The target is the bacterial cobalamin biosynthesis protein CbiX.

Target sequence: MDSKKTIKEKIGLLIIDHGSRKREANHMLFEIVKLVRSIKPDLIIYGAHMELAVPTIEDGIKWCIKNGATHIIAHPYMLSPGRHAKEDIPRMINTIVSKKSNITYEVTDPLGVDTRIAELVLKRSGF

Starting binder: GESRMTIESLRRLIEEGLAELRAAGVPEDEVKLVAFRAQFFLEQLEARGEAGVSEDQVRSAYDIAKKILEQALADFREANQ

This is the structural model for those sequences.
């Protein structure tokens, strides 16, 4: 078996929220992106909005690709799996990425249920 | 070259766009929120330095920052009509 292929996938993480008319909500996404980058600085990482605000999902995908990503991990920055996380975001990403040669993608589960989220709820509640 | 896009080009775009928001009367706390989003790209590129980035990477960041700045100005003007 010849294994001389040496080109490695380069991963771009795209964190995606719905987008909002409230500017504070849109800015908070990028504060999260900055925190994630501080934890994992070797990733190409960016934020994007489904609608109502820039940058858009298309803007985010283009940026990741221009920075060398060949595989995009899209994370729906949402608490629970709803139509946006399960259907709309995957469809939107597929539409954009299917136009690009040699780019693959996957969509993660949203934040959902995690001990760390439960701990944050307690902290914000004064416990 | 004449159409060369540099990190300095991006920095100037952001500085000018924020000044335009202030001149239009956008409150400083809102200008700071826009600045945070627009400067996110600049910070990433500056960390790599001019030799470490391509013109295409800078142009991509420039285009997105421009959209952010233009949207903020348009939204402010719409809200005040």
């Amino acid at each position: 078996m010849d294994s001389k292929k040496t080109i490695k996938e380069k991963i771009g993480l795209l964190i995606i929220d719905h987008g909002s008319r409230k500017r504070e909500a849109n800015h908070m996404l990028f504060e999260i992106v900055k925190l994630v980058r501080s934890i994992k600085p070797d990733l190409i990482i960016y934020g994007a909005h489904m609608e109502l605000a820039v940058p858009t999902i298309e803007d985010g995908i283009k940026w990741c690709i221009k920075n060398g990503a060949t595989h995009i991990i899209a994370h729906p920055y949402m608490l629970s799996p709803g139509r946006h996380a399960k259907e709309d975001i995957p469809r939107m990403i597929n539409t954009i990425v299917s136009k690009k040669s040699n780019i693959t993608y996957e969509v993660t589960d949203p934040l959902g249920v995690d001990t760390r989220i439960a701990e944050l709820v307690l902290k914000r509640s004064g416990f | 070259g004449e159409s060369r896009m540099t990190i300095e080009s991006l920095r100037r775009l952001i500085e000018e766009g924020l000044a335009e928001l202030r001149a239009a009367g956008v409150p400083e706390d809102e200008v700071k929120l826009v600045a945070f989003r627009a400067q996110f790209f600049l910070e990433q590129l500056e960390a790599r330095g001019e030799a470490g980035v391509s013109e295409d990477q800078v142009r991509s960041a420039y285009d997105i920052a421009k959209k952010i700045l233009e949207q903020a100005l348009a939204d402010f003007r719409e809200a005040n009509q």

All structures and binding effects here are computed predictions, with no experimental measurement behind them.

## Round 1: Positions 33, 41 and 75

The binder takes three substitutions: leucine 33 to phenylalanine and phenylalanine 41 to glutamine in helix 2, and aspartate 75 to threonine in helix 3. The starting design has no reliable placement on the target, so their original contacts are unknown. The variant ranks lower and is equally hard to place, leaving the cause open.

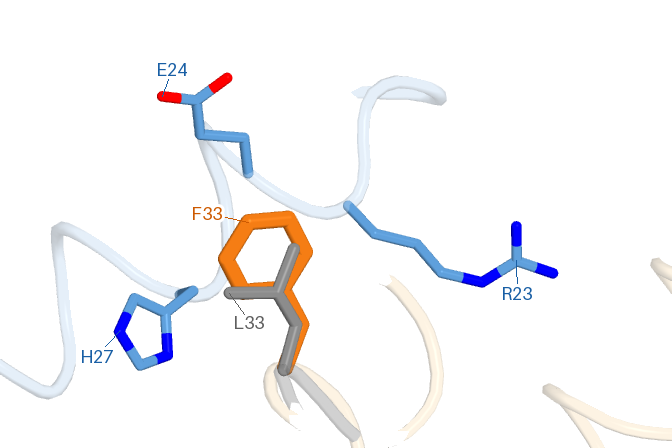
Leucine 33 to phenylalanine near target Arg23, Glu24 and His27, with old side chains gray, new ones orange and target residues blue. The close-ups each come from a single predicted structure, whose polar contacts are dashed; the text goes by what most predictions agree on, which may be fewer bonds.

## Round 2: Positions 36, 75 and 76

Again from the start, the substitutions are phenylalanine 36 to tyrosine, aspartate 75 to proline and phenylalanine 76 to tyrosine. Predicted binding is reduced, and placement stays uncertain. Proline may disturb helix 3, though its effect is not isolated.

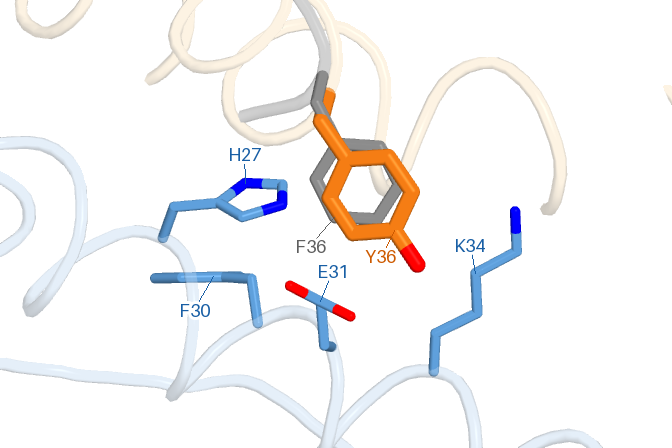
Phenylalanine 36 to tyrosine, with target His27, Phe30, Glu31 and Lys34.

## Round 3: Position 60

Helix 3 receives one substitution, serine 60 to histidine, at a site with no established contacts. Predicted binding is essentially unchanged. The binding mode remains unresolved, and the starting design stays.

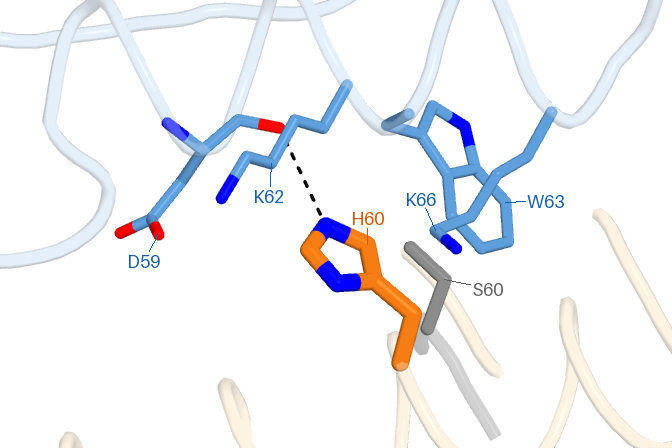
Serine 60 to histidine, with target Asp59, Lys62, Trp63 and Lys66.

## Round 4: Positions 41, 71 and 72

This round combines phenylalanine 41 to isoleucine, glutamine 71 to leucine and alanine 72 to tyrosine. The design ranks below the start. With neither model dependable, contacts cannot explain why.

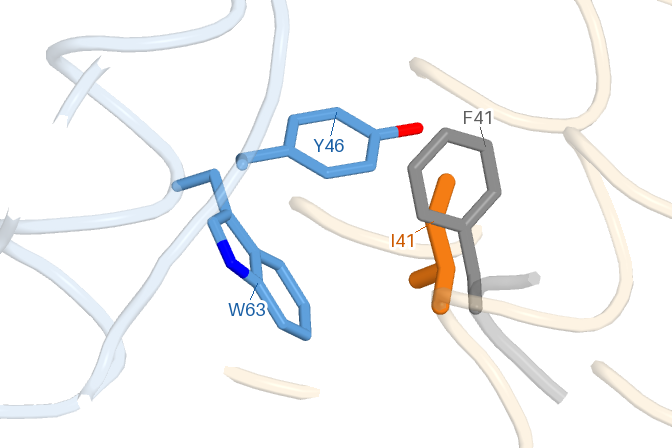
Phenylalanine 41 to isoleucine, with target Tyr46 and Trp63.

## Round 5: Positions 33, 41 and 44

All three substitutions lie in helix 2 of the starting design: leucine 33 to methionine, phenylalanine 41 to leucine and glutamine 44 to methionine. Computed binding goes up, making this the best design so far.

A credible interface now appears. Binder Met33 lies against target Glu24 and His27, Leu41 against target Tyr46 and Trp63, and Met44 against target Arg37 and Trp63. Flexible, nonpolar side chains probably fit well around these rings, but the credit belongs to the set.

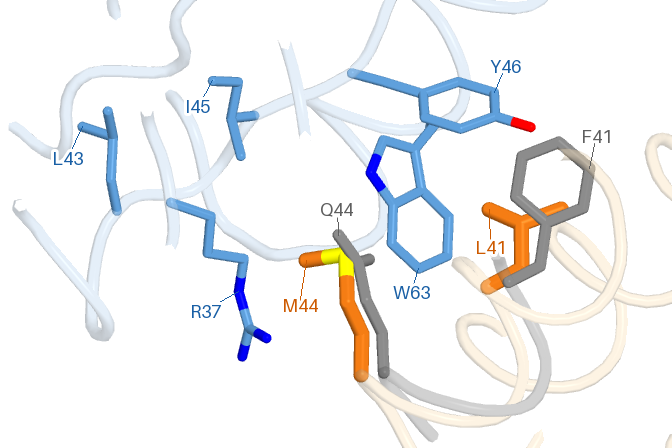
Glutamine 44 to methionine and phenylalanine 41 to leucine, with target Arg37, Tyr46 and Trp63.

## Round 6: Positions 36, 60 and 67

The substitutions are phenylalanine 36 to tyrosine, serine 60 to glutamine and lysine 67 to methionine. Binder Phe36 covers target His27, Phe30, Glu31 and Lys34, while Ser60 meets target Lys66. Binder Lys67 touches target Val54 and forms a salt bridge with Asp59.

The variant is predicted to bind far worse and can no longer be placed reliably. Removing the salt bridge is one plausible cause.

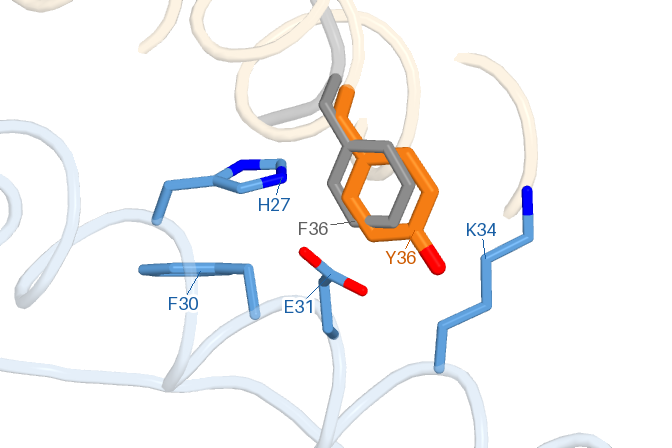
Phenylalanine 36 to tyrosine, with target His27, Phe30, Glu31 and Lys34.

## Round 7: Position 61

The sole substitution is alanine 61 to glutamine, where helix 3 rests against target Trp63. Computed binding goes down sharply, and the placement becomes uncertain. There is probably too little room beside the tryptophan for a long polar side chain.

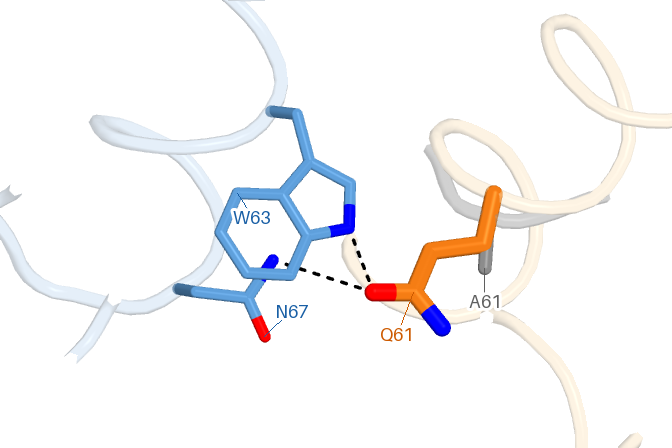
Alanine 61 to glutamine, with target Trp63 and Asn67.

## Round 8: Positions 30, 37 and 60

This round makes glutamate 30 to phenylalanine, arginine 37 to leucine and serine 60 to glutamate. Binder Glu30 pairs with target Arg23, and Ser60 touches target Lys66. Binder Arg37 contacts target Phe30, with hydrogen bonds from its own backbone to Tyr46 and to the target backbone at Val54.

The combination ranks lower. Binder Phe30 still touches target Arg23 but cannot form the salt bridge, and Leu37 keeps only the contact with the target's Phe30. Binder Glu60 reaches target Lys62, Trp63 and Lys66 but approaches the negative Asp59. Poorer charge matching may contribute.

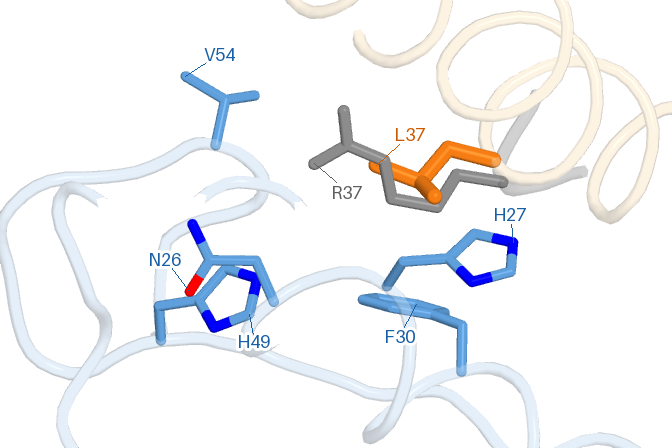
Arginine 37 to leucine, with target Phe30, His49 and Val54.

## Round 9: Positions 40, 41 and 68

The substitutions are phenylalanine 40 to leucine, leucine 41 to tyrosine and isoleucine 68 to leucine. Binder Phe40 sits among target Val33, Lys34, Arg37 and Tyr46. Binder Leu41 touches target Tyr46 and Trp63, and Ile68 touches target Val54 and Pro55.

Predicted binding is reduced, with no trustworthy placement. Reshaping several nonpolar contacts at once may spoil the fit.

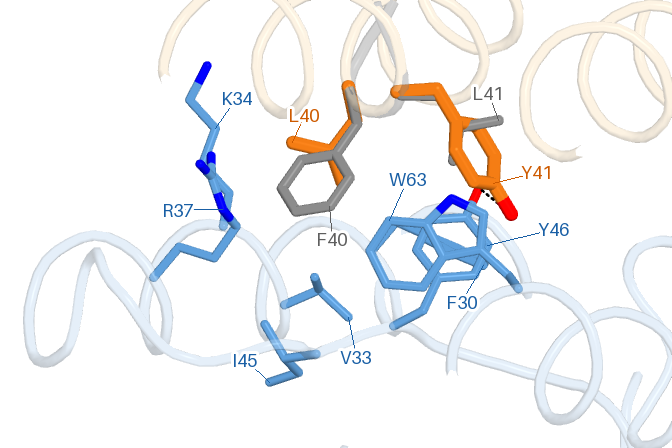
Phenylalanine 40 to leucine and leucine 41 to tyrosine, with target Val33, Arg37, Tyr46 and Trp63.

## Round 10: Positions 40, 56 and 57

Phenylalanine 40 to alanine comes with aspartate 56 to alanine and glutamine 57 to arginine. Binder Phe40 occupies the site by target Val33 and Tyr46, Asp56 grazes target Lys66, and Gln57 hydrogen bonds to target Asn67.

The design ranks far lower and loses its defined position. Alanine 40 would likely leave a gap, though the other substitutions may also hurt.

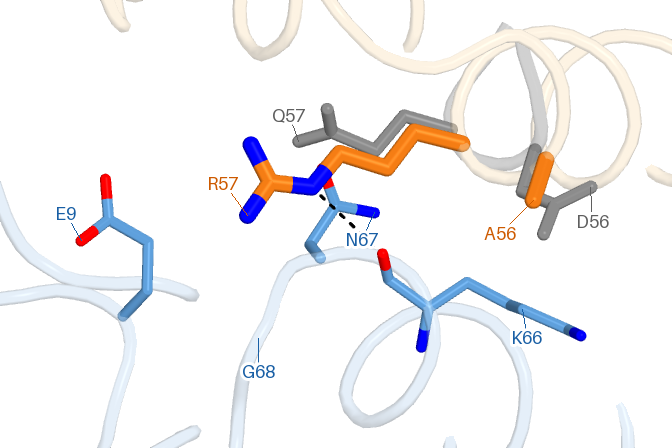
Glutamine 57 to arginine and aspartate 56 to alanine, with target Lys66 and Asn67.

## Round 11: Positions 36, 40 and 43

Here the substitutions are phenylalanine 36 to methionine, phenylalanine 40 to alanine and glutamate 43 to arginine. Both binder rings lie along the target helix spanning His27 to Arg37, and Glu43 just brushes target Lys34.

The set is computed to be unfavorable, and placement is unclear. Lost nonpolar bulk and a positive charge near target Lys34 are both possible causes.

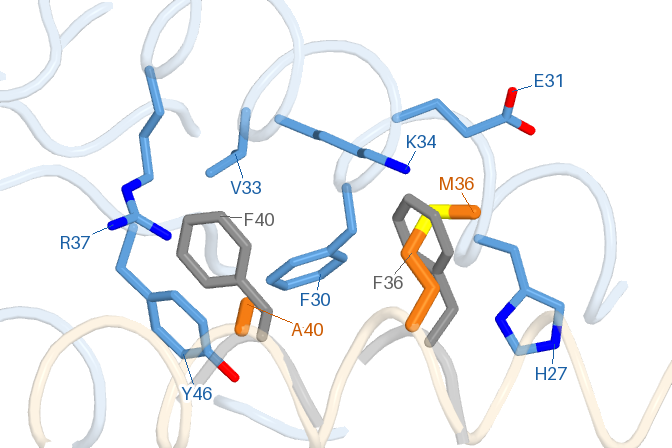
Phenylalanine 36 to methionine and phenylalanine 40 to alanine, with target Phe30, Val33, Lys34 and Tyr46.

## Round 12: Position 36

Phenylalanine 36 to isoleucine replaces the ring covering target His27, Phe30, Glu31 and Lys34. The variant ranks about level and is not carried forward. Binder Ile36 touches only target Phe30, while contacts shift elsewhere, including a new hydrogen bond from binder Gln57 to the backbone of target Lys66. A ring seems dispensable here.

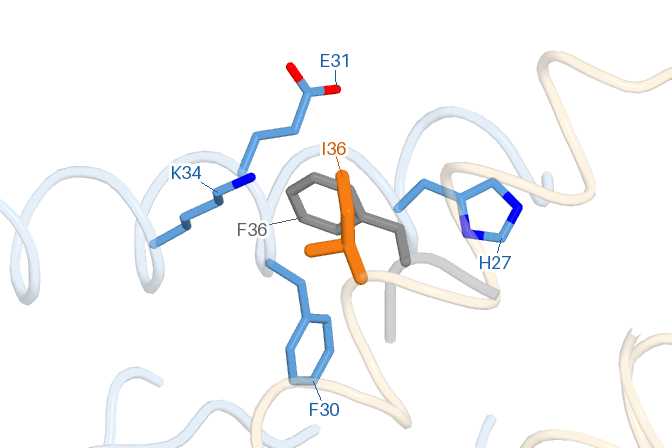
Phenylalanine 36 to isoleucine, with target His27, Phe30, Glu31 and Lys34.

## Round 13: Position 40

Phenylalanine 40 to methionine alters the side chain facing target Val33, Lys34, Arg37 and Tyr46. Predicted binding is improved, and this becomes the best design so far. Binder Met40 has the same partners, so contacts alone do not explain the gain. Its long, flexible chain may follow the surface better than a rigid ring.

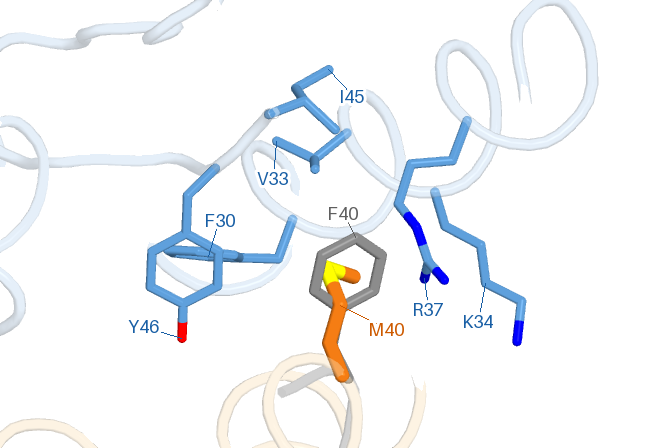
Phenylalanine 40 to methionine, with target Val33, Lys34, Arg37 and Tyr46.

## Round 14: Positions 37, 56 and 61

The substitutions are arginine 37 to proline, aspartate 56 to glutamate and alanine 61 to glycine. Binder Arg37 contacts target Phe30 and hydrogen bonds with Tyr46, His49 and the Val54 backbone. Binder Asp56 only skims target Lys66, and Ala61 rests against target Trp63.

This design is predicted to bind far better, and all three substitutions are carried forward. Binder Pro37 retains the contact with target Phe30 and its backbone hydrogen bond to Tyr46, losing the other bonds. The longer Glu56 forms a salt bridge with target Lys66, while Gly61 only grazes target Trp63. Binder Gln57 shifts its hydrogen bond from target Asn67 to the Lys66 backbone. The new charge pair and extra room by the tryptophan may both help, but no substitution is isolated.

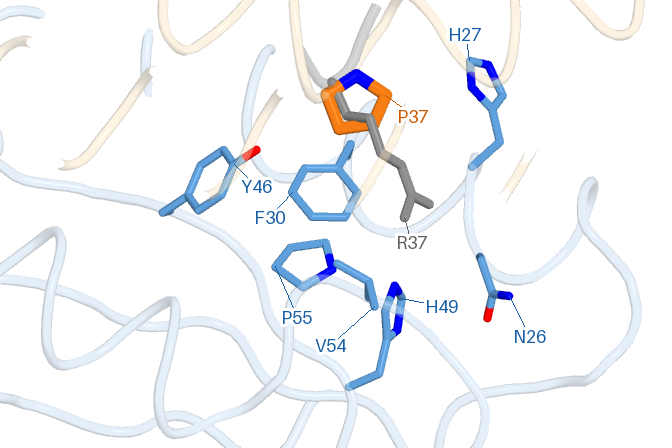
Arginine 37 to proline, with target Phe30, Tyr46, His49 and Val54.

## Round 15: Positions 40, 45 and 57

Methionine 40 to tyrosine joins leucine 45 to valine and glutamine 57 to leucine. Binder Met40 now touches target Phe30 as well as its earlier partners, Leu45 meets target Trp63, and Gln57 bonds to the target's Lys66 backbone.

Computed binding falls steeply. Binder Tyr40 hydrogen bonds to the backbone of target Ile45 but loses Phe30 and Lys34. Binder Val45 still meets target Trp63, while Leu57 trades the hydrogen bond for nonpolar contact. That trade may be costly, as may binder Arg48 approaching the like-charged target Lys10.

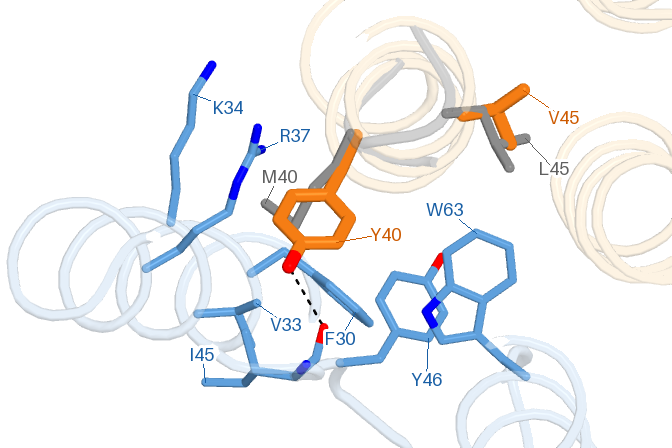
Methionine 40 to tyrosine and leucine 45 to valine, with target Val33, Ile45, Tyr46 and Trp63.

## Round 16: Positions 33, 37 and 40

This round makes methionine 33 to glutamate, proline 37 to glutamate and methionine 40 to tyrosine. Binder Met33 lies along target Arg23, Glu24 and His27, while Pro37 and Met40 both engage target Phe30 and Tyr46.

The variant is predicted to bind worse. Binder Glu33 keeps only target His27. Binder Glu37 gains a salt bridge to target Arg23 and a hydrogen bond to His27 but loses its bond to Tyr46, and Tyr40 again bonds to the target's Ile45 backbone. These polar gains apparently fail to offset the lost contacts.

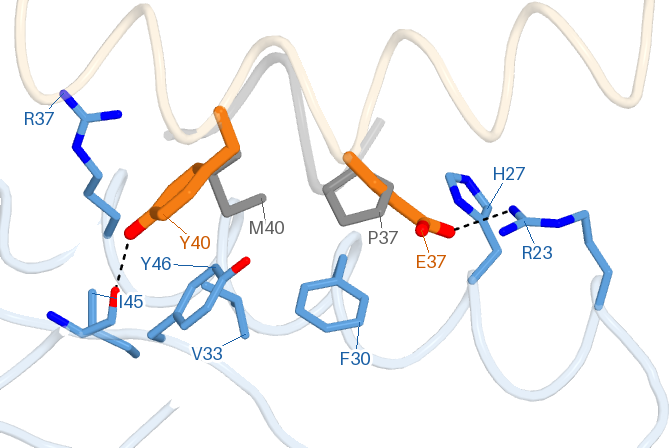
Methionine 40 to tyrosine and proline 37 to glutamate, with target Arg23, His27, Phe30 and Ile45.

## Round 17: Position 57

Glutamine 57 to arginine replaces a residue that touches target Asn67 and hydrogen bonds to the Lys66 backbone. The substitution is computed to be unfavorable. Binder Arg57 still touches target Asn67, but the hydrogen bond is gone, which probably accounts for the drop.

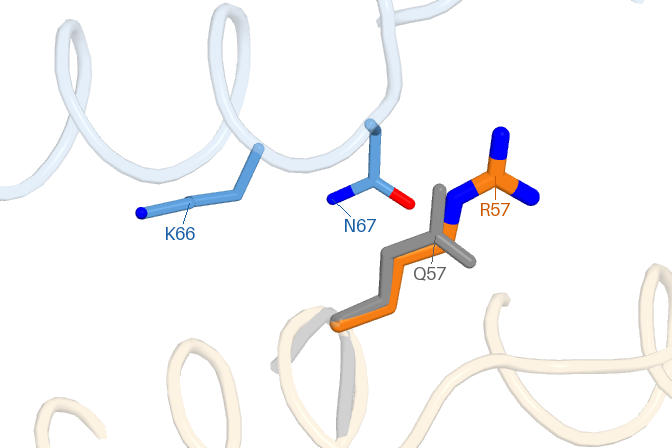
Glutamine 57 to arginine, with target Lys66 and Asn67.

## Round 18: Positions 33, 40 and 64

The substitutions are methionine 33 to isoleucine, methionine 40 to tyrosine and isoleucine 64 to aspartate. Binder Met33 spans target Arg23, Glu24 and His27, Met40 fills the site by target Val33 and Tyr46, and Ile64 lies against target Pro55 and Asp59.

The design ranks far lower. Binder Ile33 loses target Arg23, while Tyr40 keeps methionine's partners and bonds to the target's Ile45 backbone. Binder Asp64 hydrogen bonds to target Tyr46 but sits near Asp59, and binder Pro37 loses its own bond to that tyrosine. Charge repulsion is a likely contributor.

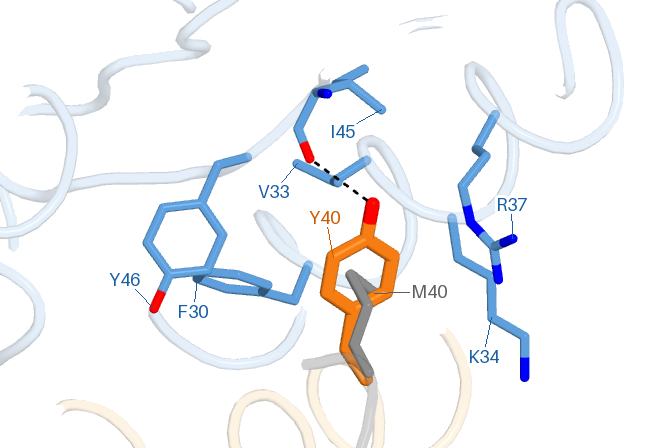
Methionine 40 to tyrosine, with target Phe30, Val33, Ile45 and Tyr46.

## What the predictions favor

The best design overall comes from round 14 and also carries the substitutions of rounds 5 and 13. It ranks far above the start, with a confidently predicted interface.

Final binder: GESRMTIESLRRLIEEGLAELRAAGVPEDEVKMVAFPAQMLLEMLEARGEAGVSEEQVRSGYDIAKKILEQALADFREANQ

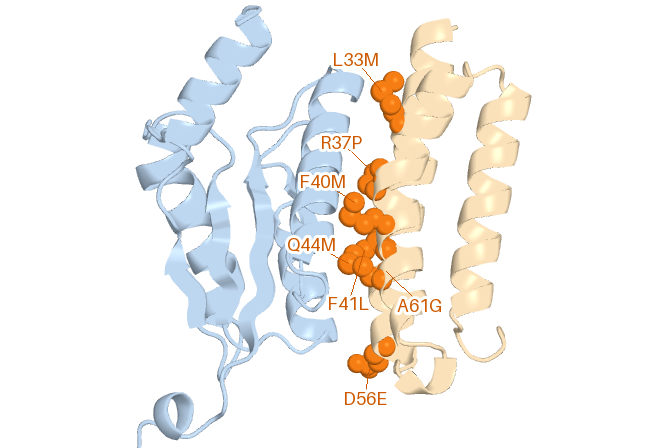
The final complex, with the target pale blue, the binder pale orange and side chains that differ from the start as orange spheres.

The predictions favor a nonpolar face on binder helix 2, with Met40, Leu41, Met44 and Leu45 together covering target Phe30, Val33, Tyr46 and Trp63. Methionine at 40 has the clearest individual support. Binder Met33 and Pro37 extend this face toward target His27, and position 36 accepts phenylalanine or isoleucine. On helix 3, position 61 should stay small, neutral Gln57 should keep its bond to the target backbone, and Ile64 and Ile68 cover target Pro55.

Complementary charges surround this core: binder Glu30 with target Arg23, Glu43 with target Arg37, Glu56 with target Lys66, and Lys67 with target Asp59.

Glutamine at binder position 61 and arginine at 57 each reduce predicted binding alone. Alanine or tyrosine at 40, and acidic residues at 60 or 64 near target Asp59, also look best avoided, although that evidence comes only from combined substitutions.